# Refining a minibinder against a DUF1934 protein from Fructilactobacillus

The binder covered a surface of β-strands and adjoining loops on its target, a DUF1934 domain-containing protein from Fructilactobacillus. This surface combined aromatic and aliphatic side chains with polar ones, many of them acidic.

Target sequence: MENEKKYQIIHVTVETKITQDGETETHDFSEEGQLVEINDLMYVRYLEHLDQQETPVTFKITDDKHVRLTRKAANDLMLDFVEGEKTKNHYQTPYGRMEIGALAQKVDVEVEHGAPKGHIFVDYALYSNNEKVGDYQIKLHFSL

Starting minibinder, 93 residues: SRRLRRLRRRLAILRAEMRREVARLRKYKAFREITDEEFDYYFGGDYGNYESASEFSGKDYSEAAGSDALLFRILYVEYRRVARLYFEELARQ

Predicted complex (target, then binder):
């Protein structure tokens, strides 16, 4: 059986919102990226550029309420977002493997293959040792 | 004061890890603005004053640098927690 891999170049705009210790910062950027389909799974991929650093980012879309964020930096980060659930995620660091809880209060995903266009929205909190690390929001839009 | 010694040891370890993270993150502008003197003010060896560590929370470091600084944020949150426990235990002595 032949594996089907489809690949489209897209424009990605991302707005992130970080709230830590009562202070909020917003960051937005645009990148050229890829919408990839492998065996009916959809992936949005791009290289994030900040202060001349390049970081590969991938969103794996399982369904409209379930998405996985992978960020390949000095410390690889993988966060599994399932709406309404606190997921257990492992974060490998130079000081050991840490467990990070991710509570996604909202996950909203829409993909239109033919266009292509769509969005990924995640509103979540991170926890370490049952202490809140921060509240976060990702708004990603993509199109041709 | 066995508990105090344990808490002090945890603080020393966390402080060392945080200092290494600040050094690693100096490739980002936000972290180059954190001088060694400021770091020592916020997280210096005087563990009897955890209030200075709480003052650090007003410093911004962006999400973009902050994604690479997630480890630092986690260490900082843990440092504040352990420092609070240390001061509470010190007050009981």
């Amino acid at each position: 059986m032949e594996n089907e891999k489809k690949y489209q170049i897209i424009h990605v705009t991302v707005e992130t919102k970080i709230t830590q210790d009562g202070e909020t910062e917003t960051h937005d950027f645009s990148e050229e990226g890829q919408l990839v389909e492998i065996n009916d799974l959809m992936y949005v991929r791009y290289l994030e550029h900040l202060d001349q650093q390049e970081t590969p980012v991938t969103f794996k879309i399982t369904d409209d309420k379930h998405v996985r964020l992978t960020r390949k930096a000095a410390n690889d980060l993988m966060l599994d977002f399932v709406e309404g659930e606190k997921t257990k995620n492992h974060y490998q660091t130079p000081y050991g493997r840490m467990e990070i809880g991710a509570l996604a209060q909202k996950v909203d995903v829409e993909v239109e293959h033919g266009a292509p266009k769509g969005h990924i929205f995640v509103d979540y909190a991170l926890y370490s040792n049952n202490e809140k690390v921060g509240d976060y929001q990702i708004k990603l839009h993509f199109s041709l | 004061s066995r508990r105090l010694r344990r808490l002090r040891r945890r603080l020393a370890i966390l402080r060392a890890e945080m200092r290494r993270e600040v050094a690693r993150l100096r490739k980002y502008k936000a972290f180059r603005e954190i001088t060694d003197e400021e770091f020592d003010y916020y997280f210096g060896g005087d563990y009897g004053n955890y209030e200075s560590a709480s003052e650090f929370s007003g410093k911004d470091y962006s999400e973009a640098a902050g994604s690479d600084a997630l480890l630092f944020r986690i260490l900082y949150v843990e440092y504040r927690r352990v420092a609070r426990l240390y001061f509470e235990e010190l007050a009981r002595q």

Binder helix 6 laid Leu70, Leu71 and Ile74 around target Tyr91, while helix 1 rested against target Tyr95. Each step mutated the baseline, meaning the best design so far, and only improvements were carried forward. All structures and binding changes were computed predictions rather than measurements.

Step 1. With R73L on the binder, predicted affinity roughly matched the baseline. Arg73 had formed a salt bridge with target Asp21 and a hydrogen bond to the backbone of target Val133, neither of which a leucine side chain can make. The binder shifted, and new contacts between its helix 1 and target Tyr95 may have offset the loss.

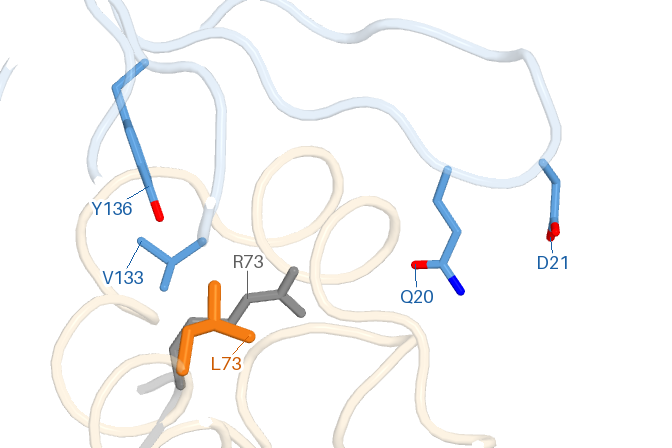
R73L near target Gln20, Asp21, Val133 and Tyr136, with the old side chain gray, the new one orange and target residues blue. These views use one predicted model apiece and draw its polar contacts as dashes; the text counts only contacts that most of the models share.

Step 2. The computed effect of E63N+D68E+R73Y was unfavorable for binding. Binder Asp68 and Arg73 had paired with target Arg71 and Asp21, while binder Glu63 had grazed target Glu25. The variant could not be placed reliably, so the cause remained unknown.

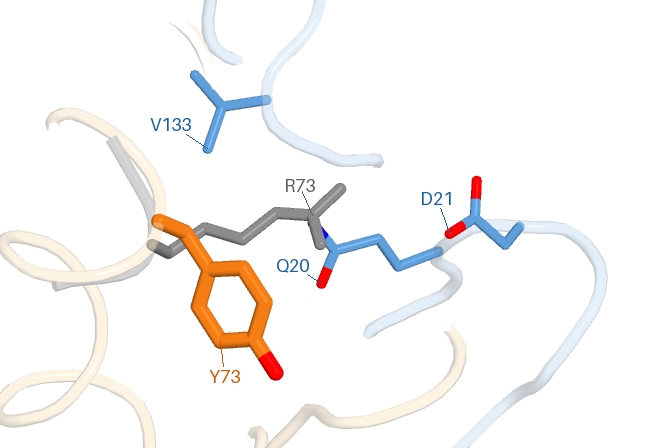
R73Y near target Gln20, Asp21 and Val133.

Step 3. Swapping in L70F+R73K+R84K gave a weaker predicted binder. Phe70 lost leucine's contact with target Leu77, Lys73 kept only its packing against target Val133, and Lys84 lost a marginal contact with target Glu131. The binder also shifted, and no single mutation could be blamed.

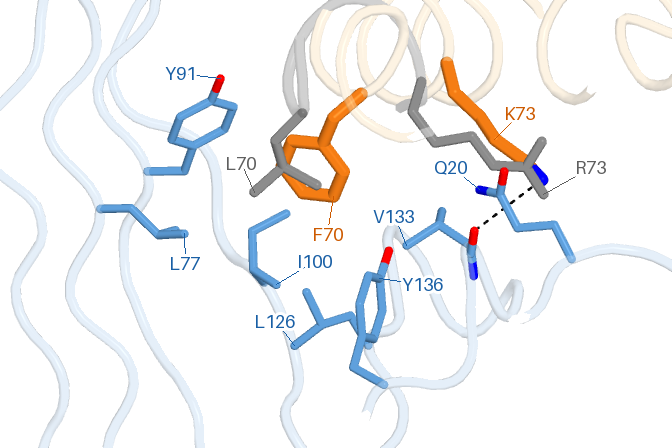
L70F and R73K near target Gln20, Leu77, Tyr91, Leu126 and Val133.

Step 4. E17W increased predicted affinity and entered the baseline. Like the glutamate before it in helix 1, Trp17 lay against target Tyr95, but it added a backbone hydrogen bond there. A broad indole probably suited the aromatic ring better than a carboxylate did. Elsewhere, binder Ser57 gained a hydrogen bond to target Asp21.

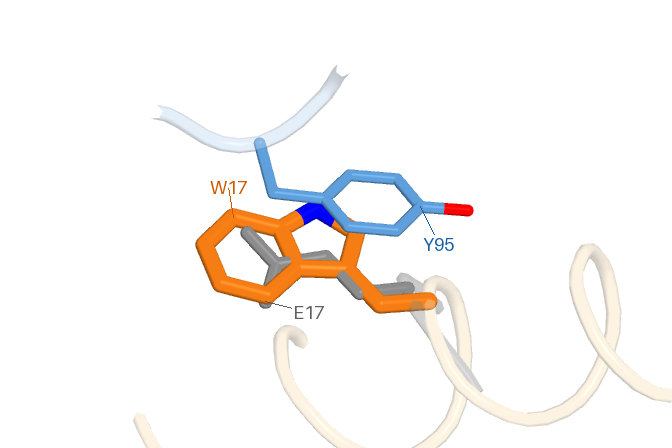
E17W beside target Tyr95.

Step 5. S57N was predicted to be unfavorable for binding. The loop serine's hydrogen bond to target Asp21 disappeared, and asparagine only brushed that residue. Binder Arg73 also lost its salt bridge and backbone hydrogen bond, which a new bond from binder Glu78 to target Asn129 apparently did not make up for.

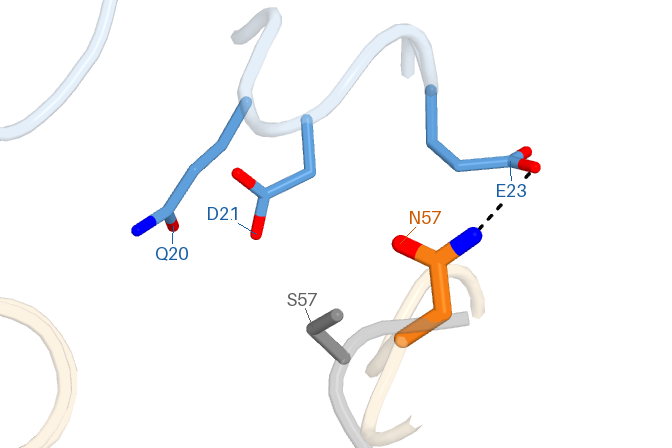
S57N near target Gln20, Asp21 and Glu23.

Step 6. Introducing Y28I left a weaker binder in the model. The loop tyrosine had rested on target Leu50 and Asp51, whereas isoleucine met target Gln53. Despite some gains elsewhere, binder Glu21 lost its hold on target Tyr95, suggesting that the smaller, branched residue unsettled helix 1.

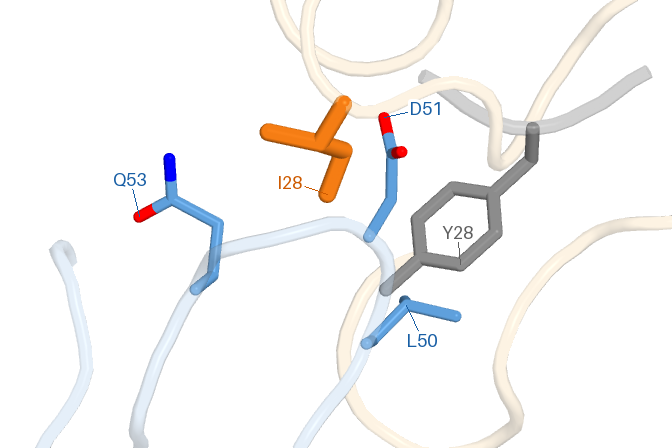
Y28I near target Leu50, Asp51 and Gln53, with the old binder superimposed on the new pose.

Step 7. With R20Q+V77R, predicted affinity fell sharply, and no dependable binding geometry emerged. Arg20 in helix 1 had touched target Tyr95, and Val77 in helix 6 had touched target Glu131. Arginine may have been too bulky at position 77 despite its complementary charge, although neither mutation was tested alone.

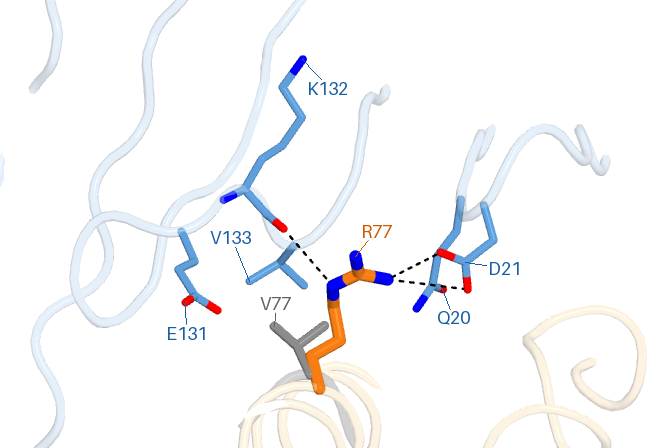
V77R near target Glu131, Lys132 and Val133.

Step 8. The modelled effect of A64G was about neutral. Alanine in this binder loop had only skimmed target Glu25 and His27, and glycine skimmed target His27 and Leu50. The methyl group therefore seemed to contribute little.

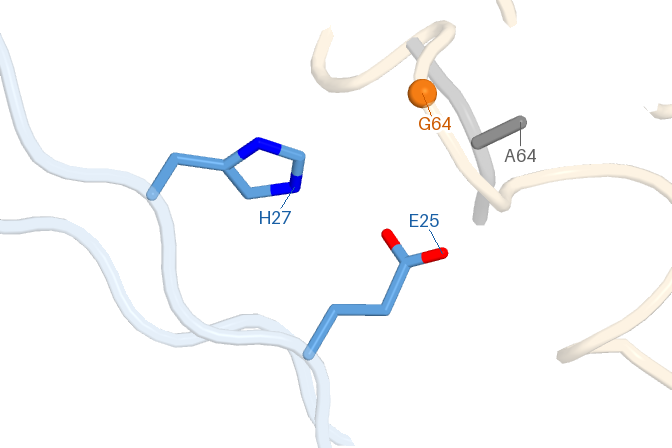
A64G near target Glu25 and His27.

Step 9. Swapping in K59S+E63K+E78N produced a stronger predicted binder and a new baseline. Ser59 met target Gln20 where lysine had lacked a steady partner, and position 63 moved from target Ile18 and Gln20 to Glu25. Asn78 hydrogen-bonded to target Ser128 and Asn129, where glutamate had hardly made contact. Removing two carboxylates plausibly suited this acidic surface, but the credit could not be divided.

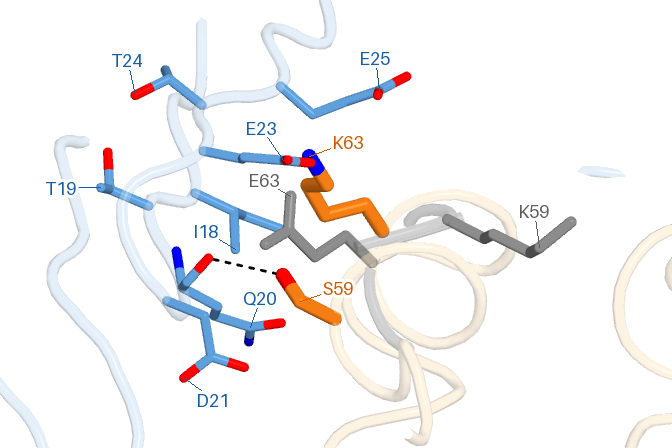
E63K and K59S near target Ile18, Gln20, Asp21, Glu23 and Glu25.

Step 10. Y28R+R80Q+R81E decreased predicted affinity. Arg28 gained a salt bridge to target Asp51, but Gln80 gave one up with target Asp21. Glu81 placed a like charge beside target Glu131, which also lost its bridge to binder Arg84. These costs along helix 6 probably outweighed the gain in the loop.

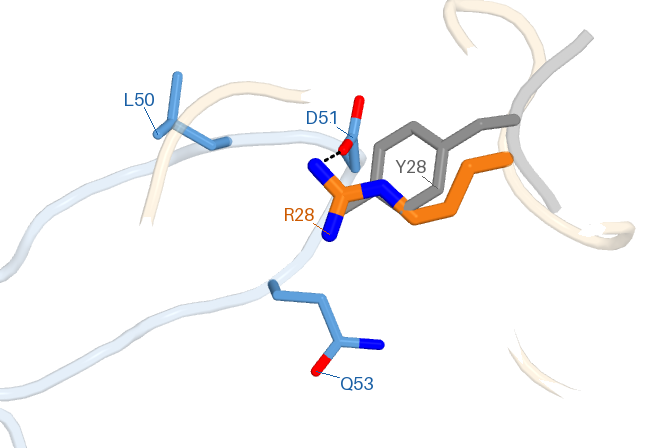
Y28R near target Leu50, Asp51 and Gln53.

Step 11. R20M+N78E+R81Q was computed to be unfavorable for binding. Met20 preserved the contact with target Tyr95, and Gln81 hydrogen-bonded to target Glu131. The likelier liabilities were the loss of binder Asn78's bonds to target Ser128 and Asn129, and of binder Arg84's bridge to target Glu131.

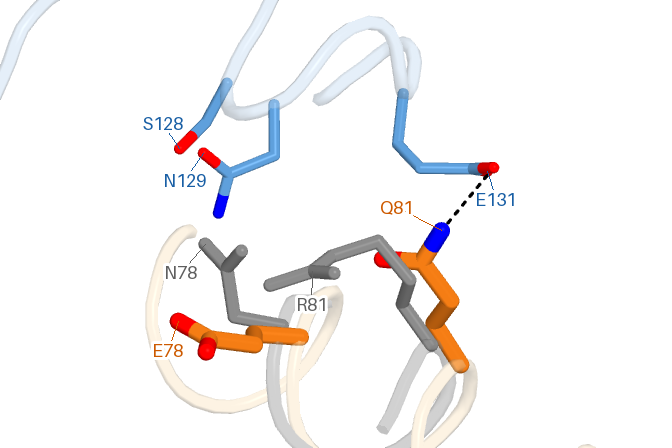
R81Q and N78E near target Ser128, Asn129 and Glu131.

Step 12. Introducing W17V made a far weaker predicted binder. Valine still touched target Tyr95, but binder Glu21, Ser67 and Arg73 lost polar interactions with target Tyr95, Arg71 and Asp21, respectively. Small, β-branched and less suited to helices, valine probably could not seat helix 1 as tryptophan had.

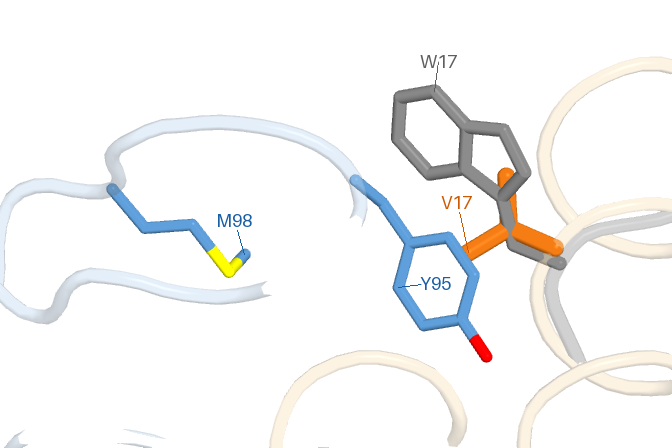
W17V near target Tyr95 and Met98.

Step 13. With E55S+G58P+A64G, predicted affinity rose, and all three joined the baseline. Position 55 had no steady partner before or after, whereas Pro58 newly met target Asp21 and Gly64 gained a backbone hydrogen bond to target Glu25. Proline may have stiffened helix 5 while glycine let the following loop adjust. A64G alone had been neutral earlier, so any benefit from it presumably depended on context. Binder Arg73 meanwhile traded its links to target Asp21 and Val133 for a hydrogen bond to target Gln20.

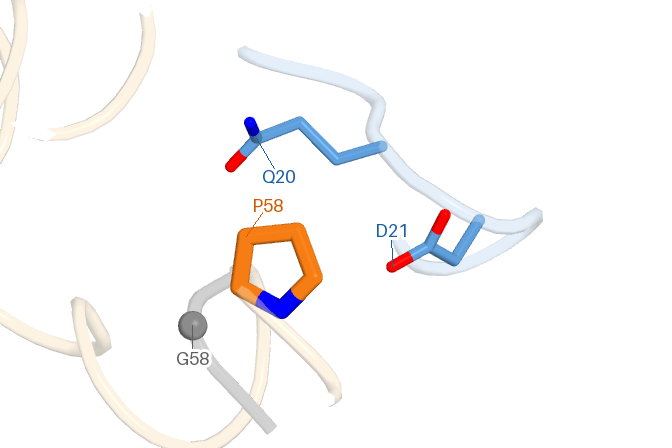
G58P near target Gln20 and Asp21.

Step 14. The predicted effect of R81L was about neutral, and arginine was retained. Leucine lost contact with target Asn129 but still lay against target Glu131. This helix 6 position apparently did not require a positive charge, though new contacts from binder residues 27 to 29 may have compensated.

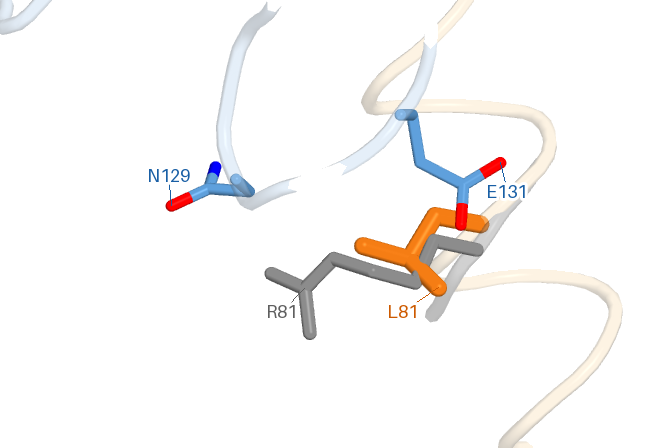
R81L near target Asn129 and Glu131.

Step 15. Swapping in K63F+L71Y+N78E gave a much weaker predicted binder, with no reliable placement. Lys63 had only grazed target Glu25, but Leu71 had nestled among target Tyr91, Thr93, Tyr95 and Met98, where tyrosine may have been too large. Replacing the hydrogen-bonding binder Asn78 could also have contributed.

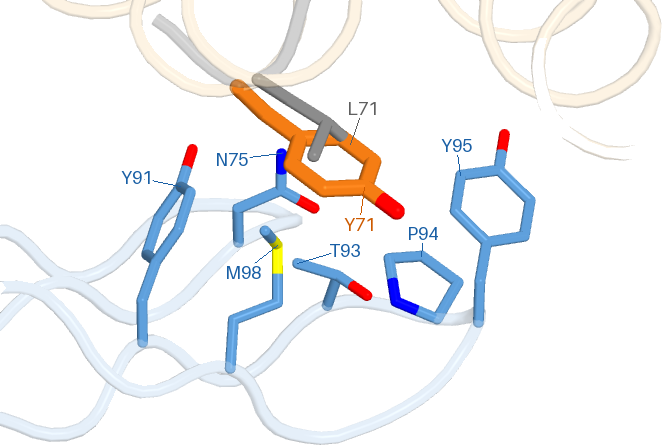
L71Y near target Tyr91, Thr93, Tyr95 and Met98.

Step 16. S67N+R73L increased predicted affinity and became part of the baseline. Ser67 and Arg73 in helix 6 had hydrogen-bonded to target Arg71 and Gln20, and their replacements simply packed against those partners. Binder Ser62 took over bonding to target Gln20. Having already lost its salt bridge, Arg73 was perhaps cheaper to replace than in step 1, but either mutation could have supplied the gain.

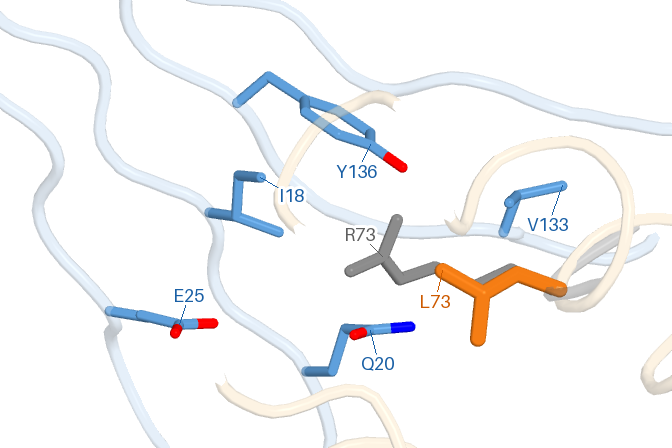
R73L near target Ile18, Gln20, Glu25, Val133 and Tyr136.

Step 17. The computed effect of W17L+P58N+V77S was strongly unfavorable, leaving the binder's position uncertain. Trp17 had packed against target Tyr95, Pro58 against target Asp21, and Val77 against target Glu131 and Val133. Smaller or more polar residues may have eroded packing at any of these sites.

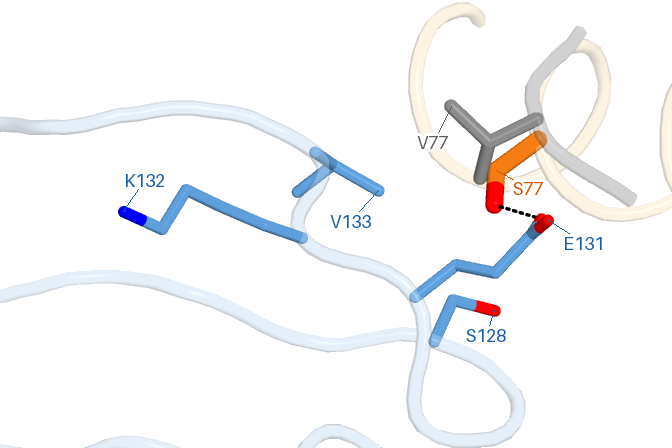
V77S near target Ser128, Glu131, Lys132 and Val133.

Step 18. Introducing D60K yielded a stronger predicted binder, which became the baseline. Neither side chain at this helix 5 position touched the target steadily, but nearby binder Ser57 and Ser59 gained hydrogen bonds to target Asp21. Reversing the charge may have eased this segment's approach to the acidic surface.

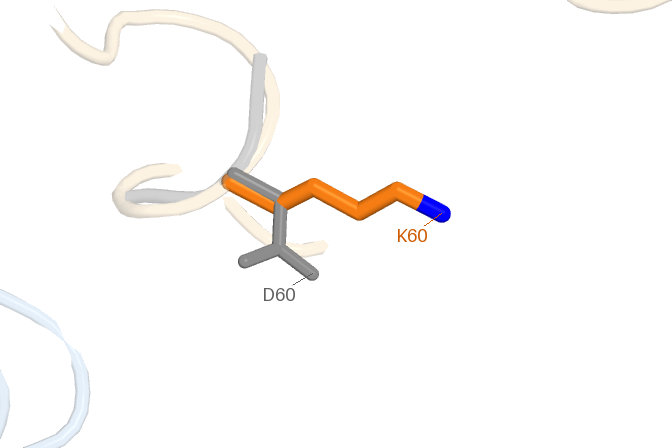
D60K, with no target residue close enough to be drawn.

Step 19. With V77D, predicted affinity dropped steeply, and the complex could not be modelled with confidence. Valine had rested against target Glu131 and Val133. Aspartate probably both spoiled that nonpolar packing and set a negative charge beside the target's carboxylate.

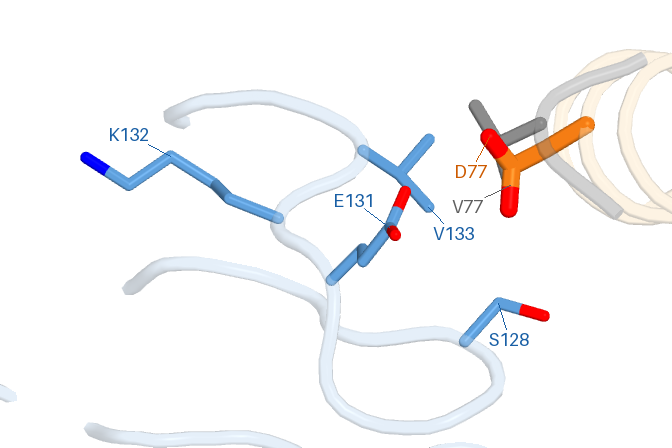
V77D near target Ser128, Glu131, Lys132 and Val133.

The best design was that of step 18, predicted to bind far better than the starting minibinder. It carried E17W+E55S+G58P+K59S+D60K+E63K+A64G+S67N+R73L+E78N.

Final sequence: SRRLRRLRRRLAILRAWMRREVARLRKYKAFREITDEEFDYYFGGDYGNYESASSFSPSKYSKGAGNDALLFLILYVNYRRVARLYFEELARQ

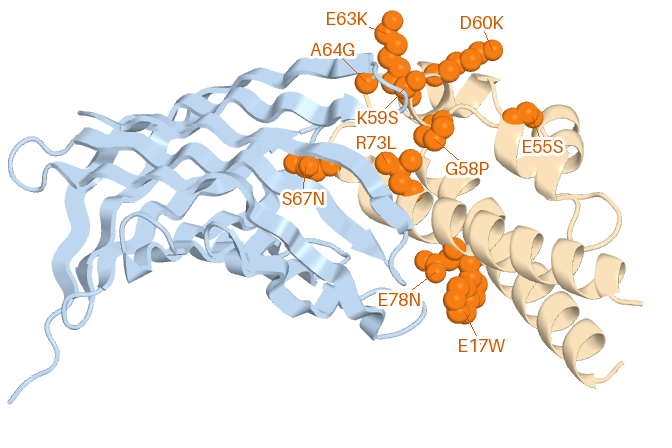
The final complex, with the target pale blue, the binder pale orange and side chains that differ from the start as orange spheres.

Against this target, the predictions favored a nonpolar face on binder helix 6, with Leu70, Leu71 and Ile74 around target Tyr91 and a compact Val77 against target Glu131 and Val133. Beside that face, they favored designs with Asn78 bonding to target Ser128 and Asn129, and with Arg80 and Arg84 pairing with target Glu131. Binder helix 1 fared best with a large aromatic residue at position 17, against target Tyr95 and Met98. In and around helix 5, the preferred pattern was serines bonding to target Gln20 and Asp21, with lysines replacing nearby acids. Binder positions 73 and 81 tolerated leucine.

The clearest choices to avoid, according to the predictions, were valine at binder position 17 and aspartate at 77, followed by isoleucine at 28 and asparagine at 57. Aromatic residues at 70 or 71 and glutamate at 78 or 81 also appeared unfavorable, although they were tested only alongside other mutations.